# Fitting a helical minibinder to an Hpt domain

The starting design is a 92-residue minibinder that rests two helices against an Hpt domain-containing protein from Litorivivens sp. All structures here are computed, so every effect on binding is a prediction rather than a measurement.

Target: MIADDDYADLRIFFADEATECLNRCRAALTAFAAGEYTELTMGGVRRDFHNIKGTALSLPGLEVLGESAAQCERVAEALDRGQLAMNPGVLGLLNAGADYLAVQFQRVRASATPQAMPAVLWKKFEYCRDRILQLESAAPSSDPLSLDDELKSL

Starting design: DEEEEEEEEEEEILELISLILFRMMKSLFEREFEVEEEEREVRRRRRERGDDDEDGDEEIAELRRRKEELREPLREILGKYLAVFFIRQARN

Modelled complex:
Amino acid sequence: MIADDDYADLRIFFADEATECLNRCRAALTAFAAGEYTELTMGGVRRDFHNIKGTALSLPGLEVLGESAAQCERVAEALDRGQLAMNPGVLGLLNAGADYLAVQFQRVRASATPQAMPAVLWKKFEYCRDRILQLESAAPSSDPLSLDDELKSL
Amino acid sequence: DEEEEEEEEEEEILELISLILFRMMKSLFEREFEVEEEEREVRRRRRERGDDDEDGDEEIAELRRRKEELREPLREILGKYLAVFFIRQARN
């Protein structure tokens, strides 16, 4: 149980607003994975995870959700900028992150303590982060990085 | 009874103000996103052209100052939220 304190109402507002952001993200990721037309964009997915990150980090007790959203935002940003290839592995990773957050938003709505991201999932996000950082320090390349083989093995 | 209805209406107004304050906080992170986008674009252009001059360094520093300036409005919004929260607690 999250303690009943000065921020309890803000956590409920967060859970409601963040769920709306997440629903847009999941709809976009589903359409991208299926190759279907959508008006939704990876830029919009980046923006939604950014907003979830900022608001969660501002609320005592929700920092773990903010850190998890930051991982999702970094991957979405790399996809949006063409640094990562938009392959099934990376899209599946973002979907798994979104699924984790959806469960935690319901826990927050019920005044339950958020759970940390499962370690296996977190390691995949950390691997992506490290590869993205390596790209930023290396000479520019026009070819997007594909991570699907590595993500399958983790 | 009419007194209870007025108290319920006042509580609904206070809750609405709290929601508005939350959405103002979210709006600050929308603005932060836009500043971060500008900084990344500046860095991208400098890498592509090989520029590494003081004008580019100042542009990045100014964008970082704009991002840091969002901290004070955030503290003000949270402070106003807490003031509303204490008013609601004093009523109940």
């Amino acid at each position: 149980m999250i303690a009943d304190d000065d921020y309890a109402d803000l956590r409920i507002f967060f859970a409601d607003e963040a769920t709306e952001c997440l629903n847009r993200c999941r709809a976009a990721l589903t359409a991208f994975a299926a190759g279907e037309y959508t008006e939704l964009t990876m830029g919009g997915v980046r923006r939604d995870f950014h907003n979830i990150k900022g608001t969660a980090l501002s609320l005592p007790g929700l920092e773990v959700l903010g850190e998890s959203a930051a991982q999702c935002e970094r991957v979405a940003e790399a996809l949006d900028r063409g640094q990562l290839a938009m392959n099934p592995g990376v899209l599946g990773l973002l979907n798994a992150g979104a699924d984790y957050l959806a469960v935690q938003f319901q826990r927050v709505r019920a005044s339950a303590t958020p759970q940390a991201m499962p370690a296996v999932l977190w390691k995949k996000f950390e691997y992506c982060r490290d590869r993205i950082l390596q790209l930023e320090s290396a000479a520019p390349s026009s070819d997007p990085l594909s991570l699907d083989d590595e993500l399958k093995s983790l | 009874d009419e007194e209870e209805e007025e108290e319920e209406e006042e509580e609904e107004i206070l809750e609405l103000i709290s929601l508005i304050l939350f959405r103002m906080m979210k709006s600050l992170f929308e603005r932060e996103f836009e500043v971060e986008e500008e900084e990344r674009e500046v860095r991208r252009r400098r890498r592509e052209r090989g520029d590494d001059d003081e004008d580019g360094d100042e542009e990045i520093a100014e964008l970082r100052r704009r991002k840091e300036e969002l901290r004070e409005p955030l503290r003000e919004i949270l402070g106003k939220y807490l003031a509303v929260f204490f008013i609601r607690q004093a009523r109940n």

On the binder's first helix, Phe22 sits among target Leu10, Phe13, Phe14, Glu17 and Thr55. Binder Phe29 covers target Gly54 and Thr55, and binder Phe33 meets target Arg46, Arg47 and His50. The second helix lies near the target's N-terminus. Changes always refer to the binder, and each variant builds on the best design so far, called the working design.

## Around target His50 and the N-terminus

What does E32F/F85V do, given that Glu32 hydrogen-bonds to target His50 and Phe85 rests on target Asp5 and Asp6? The modelled interaction gets much weaker, with no reliable placement of the binder. Losing either the polar bond or the ring's packing could be responsible.

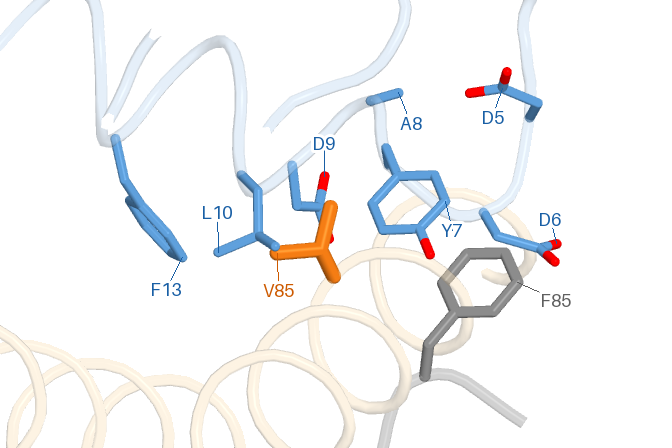
F85V overlaid on the earlier pose, with the old side chain gray, the new one orange and target residues, including Asp5 and Asp6, blue. Each close-up shows one of several predicted models, with close polar atoms joined by dashes; only those that persist from model to model count as bonds in the text.

How does E37K/L82E/F85L fare? Glu37 forms a salt bridge with target Arg46, Leu82 touches target Asp6 and Tyr7, and Phe85 touches target Asp5 and Asp6. This variant outperforms the start in silico and becomes the working design. Glu82 hydrogen-bonds to target Tyr7, while Leu85 meets target Ile2 and Asp6. These contacts may outweigh trading the salt bridge for a lysine near the target's positive Arg47.

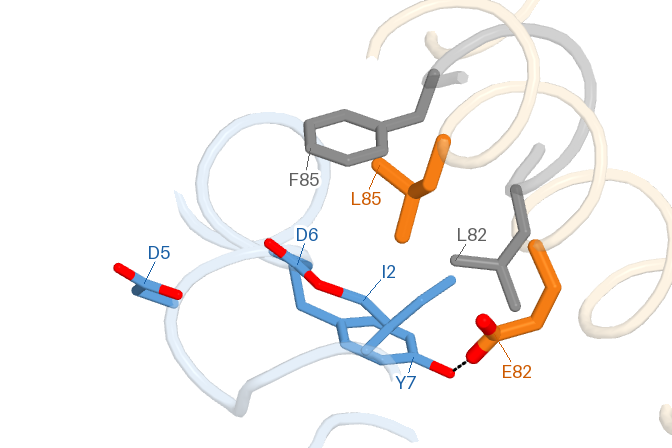
L82E/F85L beside target Ile2, Asp5, Asp6 and Tyr7.

## The surface around target Gly54 and Thr55

What follows from F29E/E82L/R88H? Phe29 covers target Gly54 and Thr55, Glu82 bonds to target Tyr7, and Arg88 pairs with target Asp9. The combination is expected to hurt badly, and no dependable pose emerges. Leucine at 82 was tolerated in the start, so likelier causes are a charge replacing the ring at 29 or the loss of arginine's salt bridge.

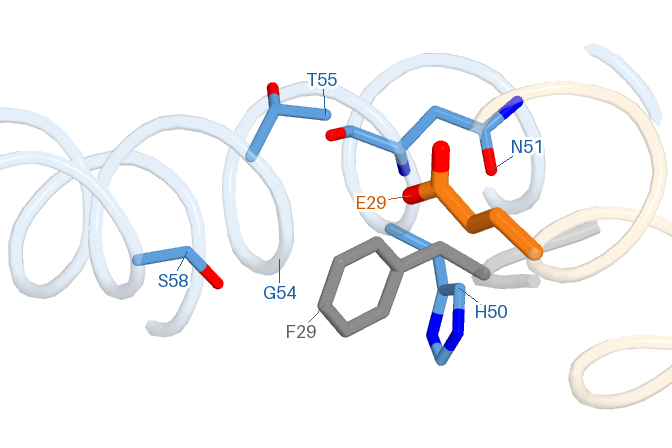
F29E overlaid on the earlier pose near target His50, Gly54 and Thr55.

What about E4P/M25L, where Glu4 has no lasting target contact and Met25 leans on target Thr55? The modelled interaction gets weaker. Leu25 keeps that contact and adds target Ser58, while binder Leu85 gains target Tyr7, so the contacts do not explain the decline. Proline may disturb the helix.

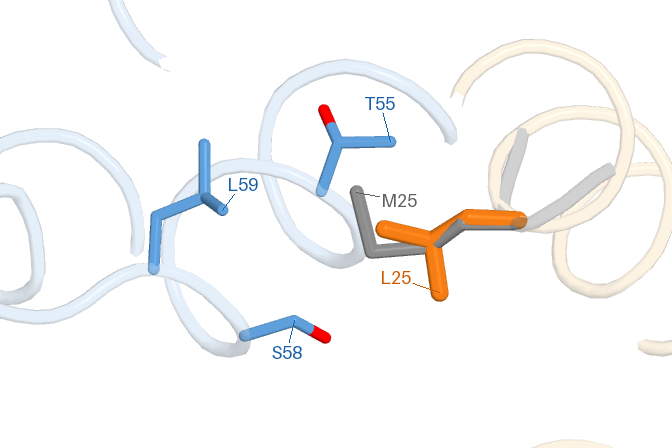
M25L beside target Thr55, Ser58 and Leu59.

How does F22M/F33L/R47F compare? Phe22 fills the patch around target Phe13 and Phe14, Phe33 lies against target Arg46, Arg47 and His50, and the binder's own Arg47 sits by target Arg81 and Pro140. The variant severely underperforms in silico, leaving its position uncertain. Methionine and leucine may be unable to replace the broad faces of two rings.

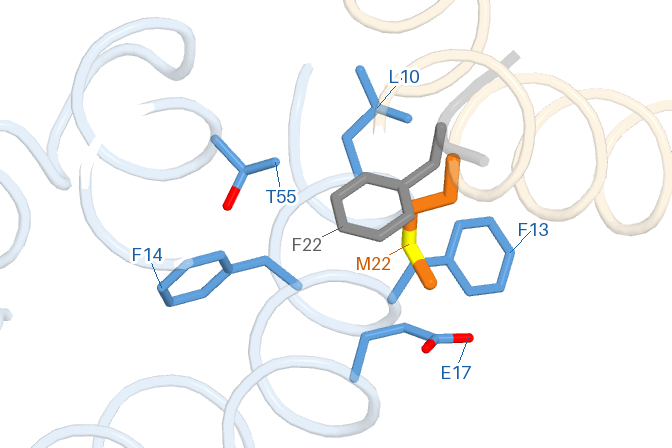
F22M overlaid on the earlier pose among target Leu10, Phe13, Phe14, Glu17 and Thr55.

What is the effect of F29W/P73G? Besides covering target Gly54 and Thr55, Phe29 makes a backbone hydrogen bond to target His50; Pro73 has no regular partner on the target. The modelled interaction gets far weaker. Trp29 bonds to target Ser58 and the Gly54 backbone but loses the His50 bond. Binder Glu32 stops packing against target His50, and binder Glu36 loses a salt bridge to target Arg46. The larger ring may shift the helix, and glycine may loosen the fold.

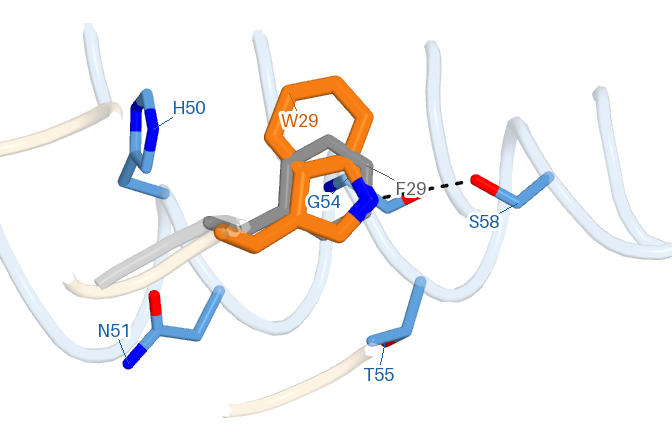
F29W beside target His50, Gly54, Thr55 and Ser58.

And L19A/F29W/E36L? Leu19 touches target Phe13, Phe29 covers target Gly54 and Thr55, and Glu36 pairs with target Arg46 near target Glu73. This set is expected to hurt greatly and yields no trustworthy pose. Tryptophan is again a suspect, although lost packing at 19 or lost charge at 36 could contribute.

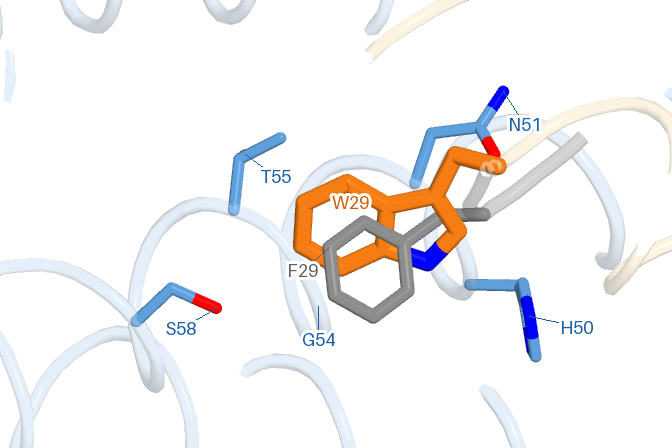
F29W overlaid on the earlier pose near target Asn51, Gly54 and Thr55.

## Contacts along both binder helices

Where does M25T/E30T/E82Y lead? Met25 touches target Thr55, while Glu30 and Glu82 hydrogen-bond to target Asn51 and Tyr7, respectively. It underperforms by a wide margin in silico, without a settled binding position. Threonine is short and branches next to the backbone, so two of them may cost both reach and helix stability.

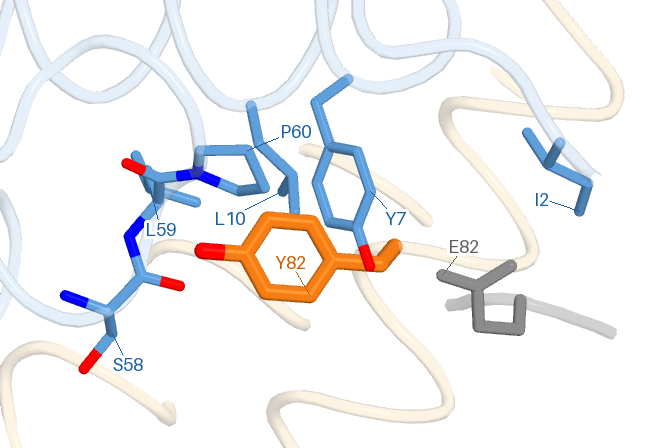
E82Y overlaid on the earlier pose near target Ile2, Tyr7 and Leu59.

What happens with F29L/Y81F/E82K? Phe29 covers target Gly54 and Thr55, and Glu82 bonds to target Tyr7. Binder Tyr81 touches target Tyr7 and Leu10 and bonds to the Asp6 backbone. The modelled interaction gets much weaker, and the binder cannot be placed with confidence. Leucine may cover the flat surface at glycine poorly, though the charge reversal at 82 could also matter.

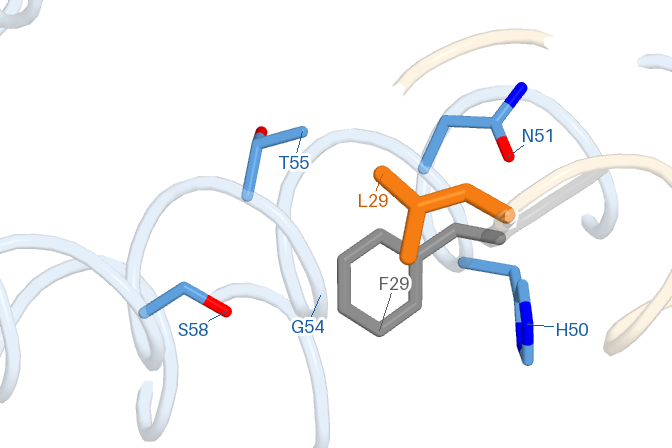
F29L overlaid on the earlier pose near target His50, Gly54 and Thr55.

How does F33S/E82W/R88L perform? Phe33 meets target Arg46, Arg47 and His50, Glu82 bonds to target Tyr7, and Arg88 pairs with target Asp9. These changes are expected to hurt substantially, and no credible pose results. Removing a packing ring and a charge pair while adding bulk offers several possible causes, none isolated.

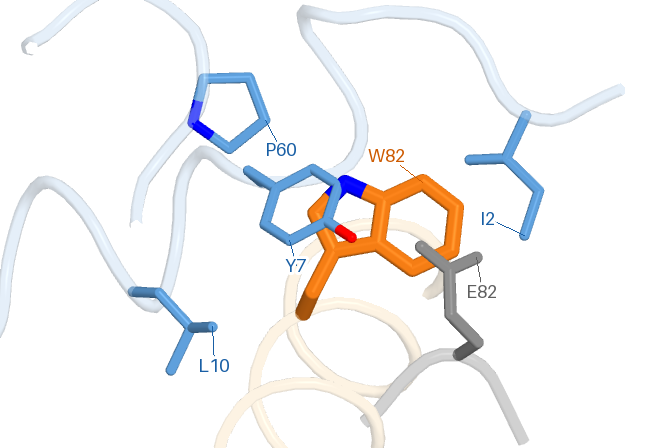
E82W overlaid on the earlier pose near target Ile2, Tyr7, Leu10 and Pro60.

What comes of L19Y/R40Y/Y81F? Leu19 touches target Phe13, and Arg40 pairs with target Glu77 near target Arg81. Binder Tyr81 contacts target Asp6, Tyr7 and Leu10. The modelled interaction gets stronger, and all three changes join the working design. Tyr19 keeps target Phe13 and hydrogen-bonds to target Glu17, Tyr40 rests against target Arg81, and Phe81 retains target Leu10. The new bond and relief of charge repulsion plausibly offset the losses, which include polar contacts with target Asp6, Tyr7, Arg46 and Glu77.

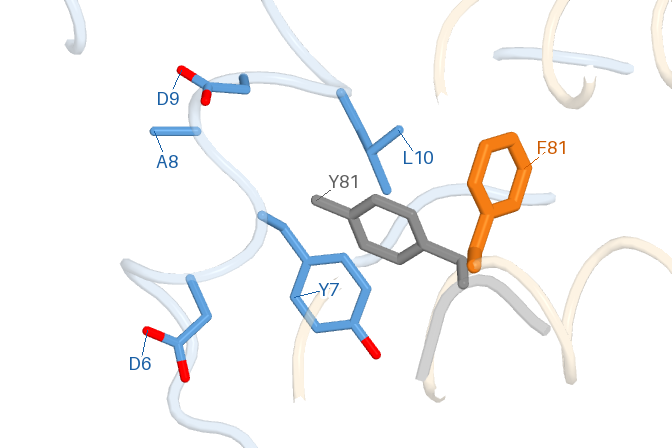
Y81F beside target Asp6, Tyr7 and Leu10.

## The first helix's binding face and its flanks

What does E8R/F29W/E69Q do in this setting? Glu8 and Glu69 lack persistent target contacts, and Phe29 still covers target Gly54 and Thr55. The variant underperforms in silico. Trp29 keeps the backbone bond to target His50 and adds bonds to target Gly54 and Ser58, but binder Lys26 and Glu32 lose packing against target Asn51 and His50, respectively. Every Trp29 variant falls behind, suggesting the ring is too large, although it is never tested alone.

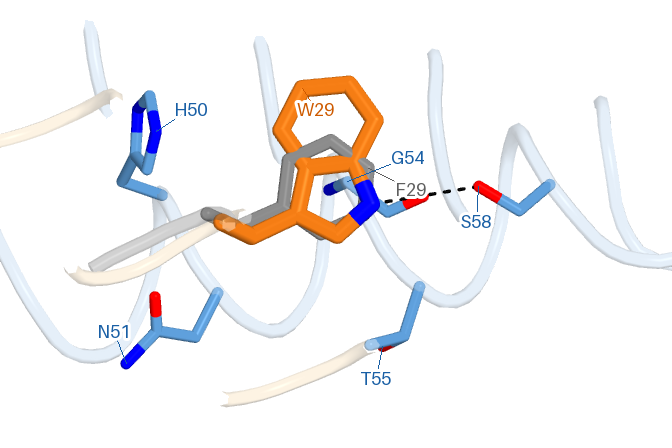
F29W with target His50, Asn51, Gly54, Thr55 and Ser58.

How about E36D/D55E, with Glu36 near the like-charged target Glu73 and Asp55 making no regular target contact? The modelled interaction is essentially unchanged, and the working design stays. Asp36 only grazes target His50. Both changes preserve charge at peripheral positions, which probably limits their effect.

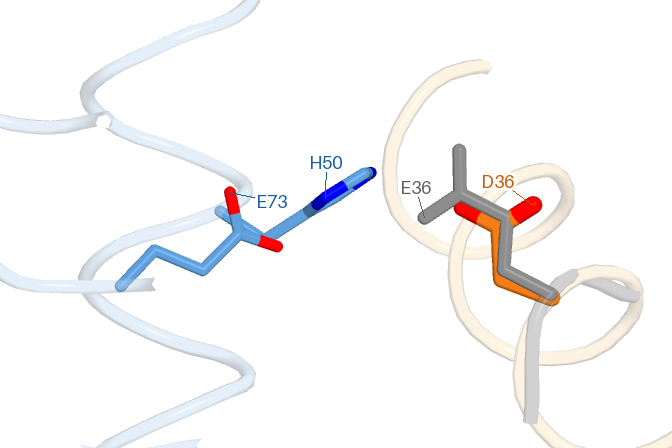
E36D beside target His50 and Glu73.

What results from S18L/E32D? Ser18 only brushes target Leu10 and Phe13, while Glu32 both packs against and hydrogen-bonds to target His50. The pair is expected to help and enters the working design. Leu18 meets target Leu10, and Asp32 keeps the hydrogen bond without the packing. The added hydrophobic contact is a plausible reason, though the two changes are not separated.

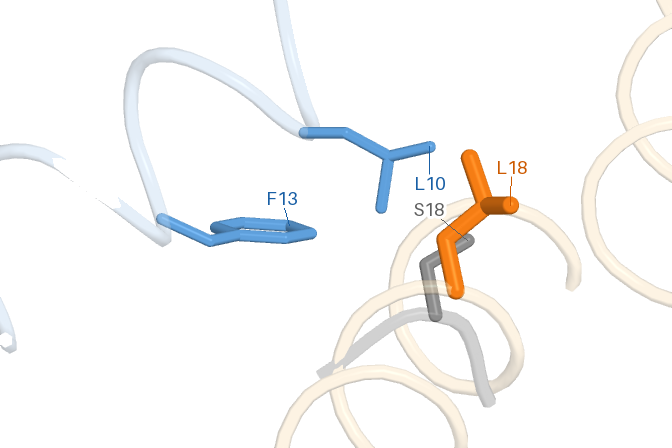
S18L beside target Leu10 and Phe13.

How does M25P/Q89F turn out? Met25 now lies against target Thr55 and Ser58, and Gln89 skims target Met1, Ile2 and Asp6. The modelled interaction gets far weaker, with no convincing pose. Proline cannot donate a backbone hydrogen bond and may distort the helix in mid-interface, though Phe89 could contribute.

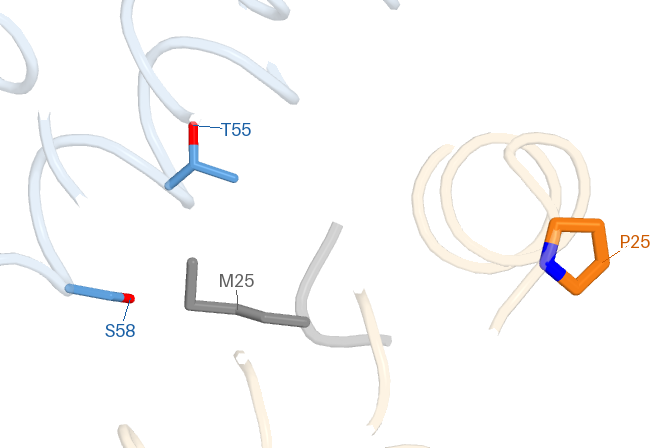
M25P overlaid on the earlier pose near target Thr55 and Ser58.

## The whole interface

The best design carries S18L/L19Y/E32D/E37K/R40Y/Y81F/L82E/F85L. It far outperforms the start in silico, and its interface is predicted with confidence.

Final design: DEEEEEEEEEEEILELILYILFRMMKSLFERDFEVEKEEYEVRRRRRERGDDDEDGDEEIAELRRRKEELREPLREILGKFEAVLFIRQARN

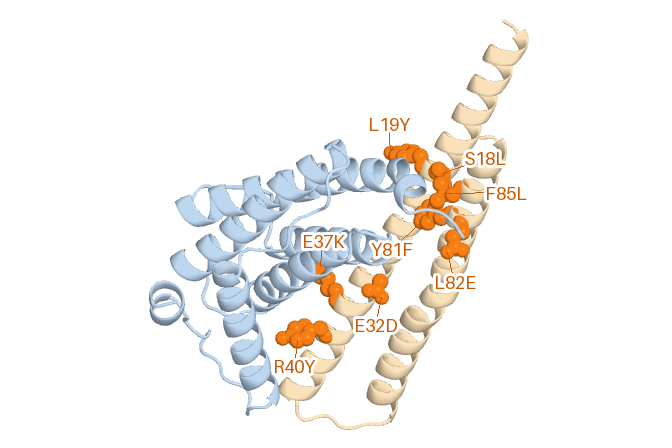
The final complex, with the target pale blue, the binder pale orange and side chains that differ from the start as orange spheres.

The predictions favor a row of binder phenylalanines: Phe22 against target Phe13 and Phe14, Phe29 over target Gly54 and Thr55, and Phe33 against target Arg46, Arg47 and His50. Around these they favor hydrophobic Leu18 and Phe81 on target Leu10, Met25 on target Thr55, and Leu85 by target Ile2 and Tyr7. Tyrosines at binder positions 19 and 40 appear to suit target Phe13 and Arg81, respectively.

The favored polar contacts pair binder Arg23 and Lys26 with target Glu17, binder Arg88 with target Asp9, and acidic side chains at binder positions 30 and 32 with target Arg47 and His50, respectively. The predictions argue against replacing the three central rings, even with a tryptophan that adds hydrogen bonds at 29, and against introducing proline or glycine into the helices. Because every variant combines changes, each single-position preference remains an inference.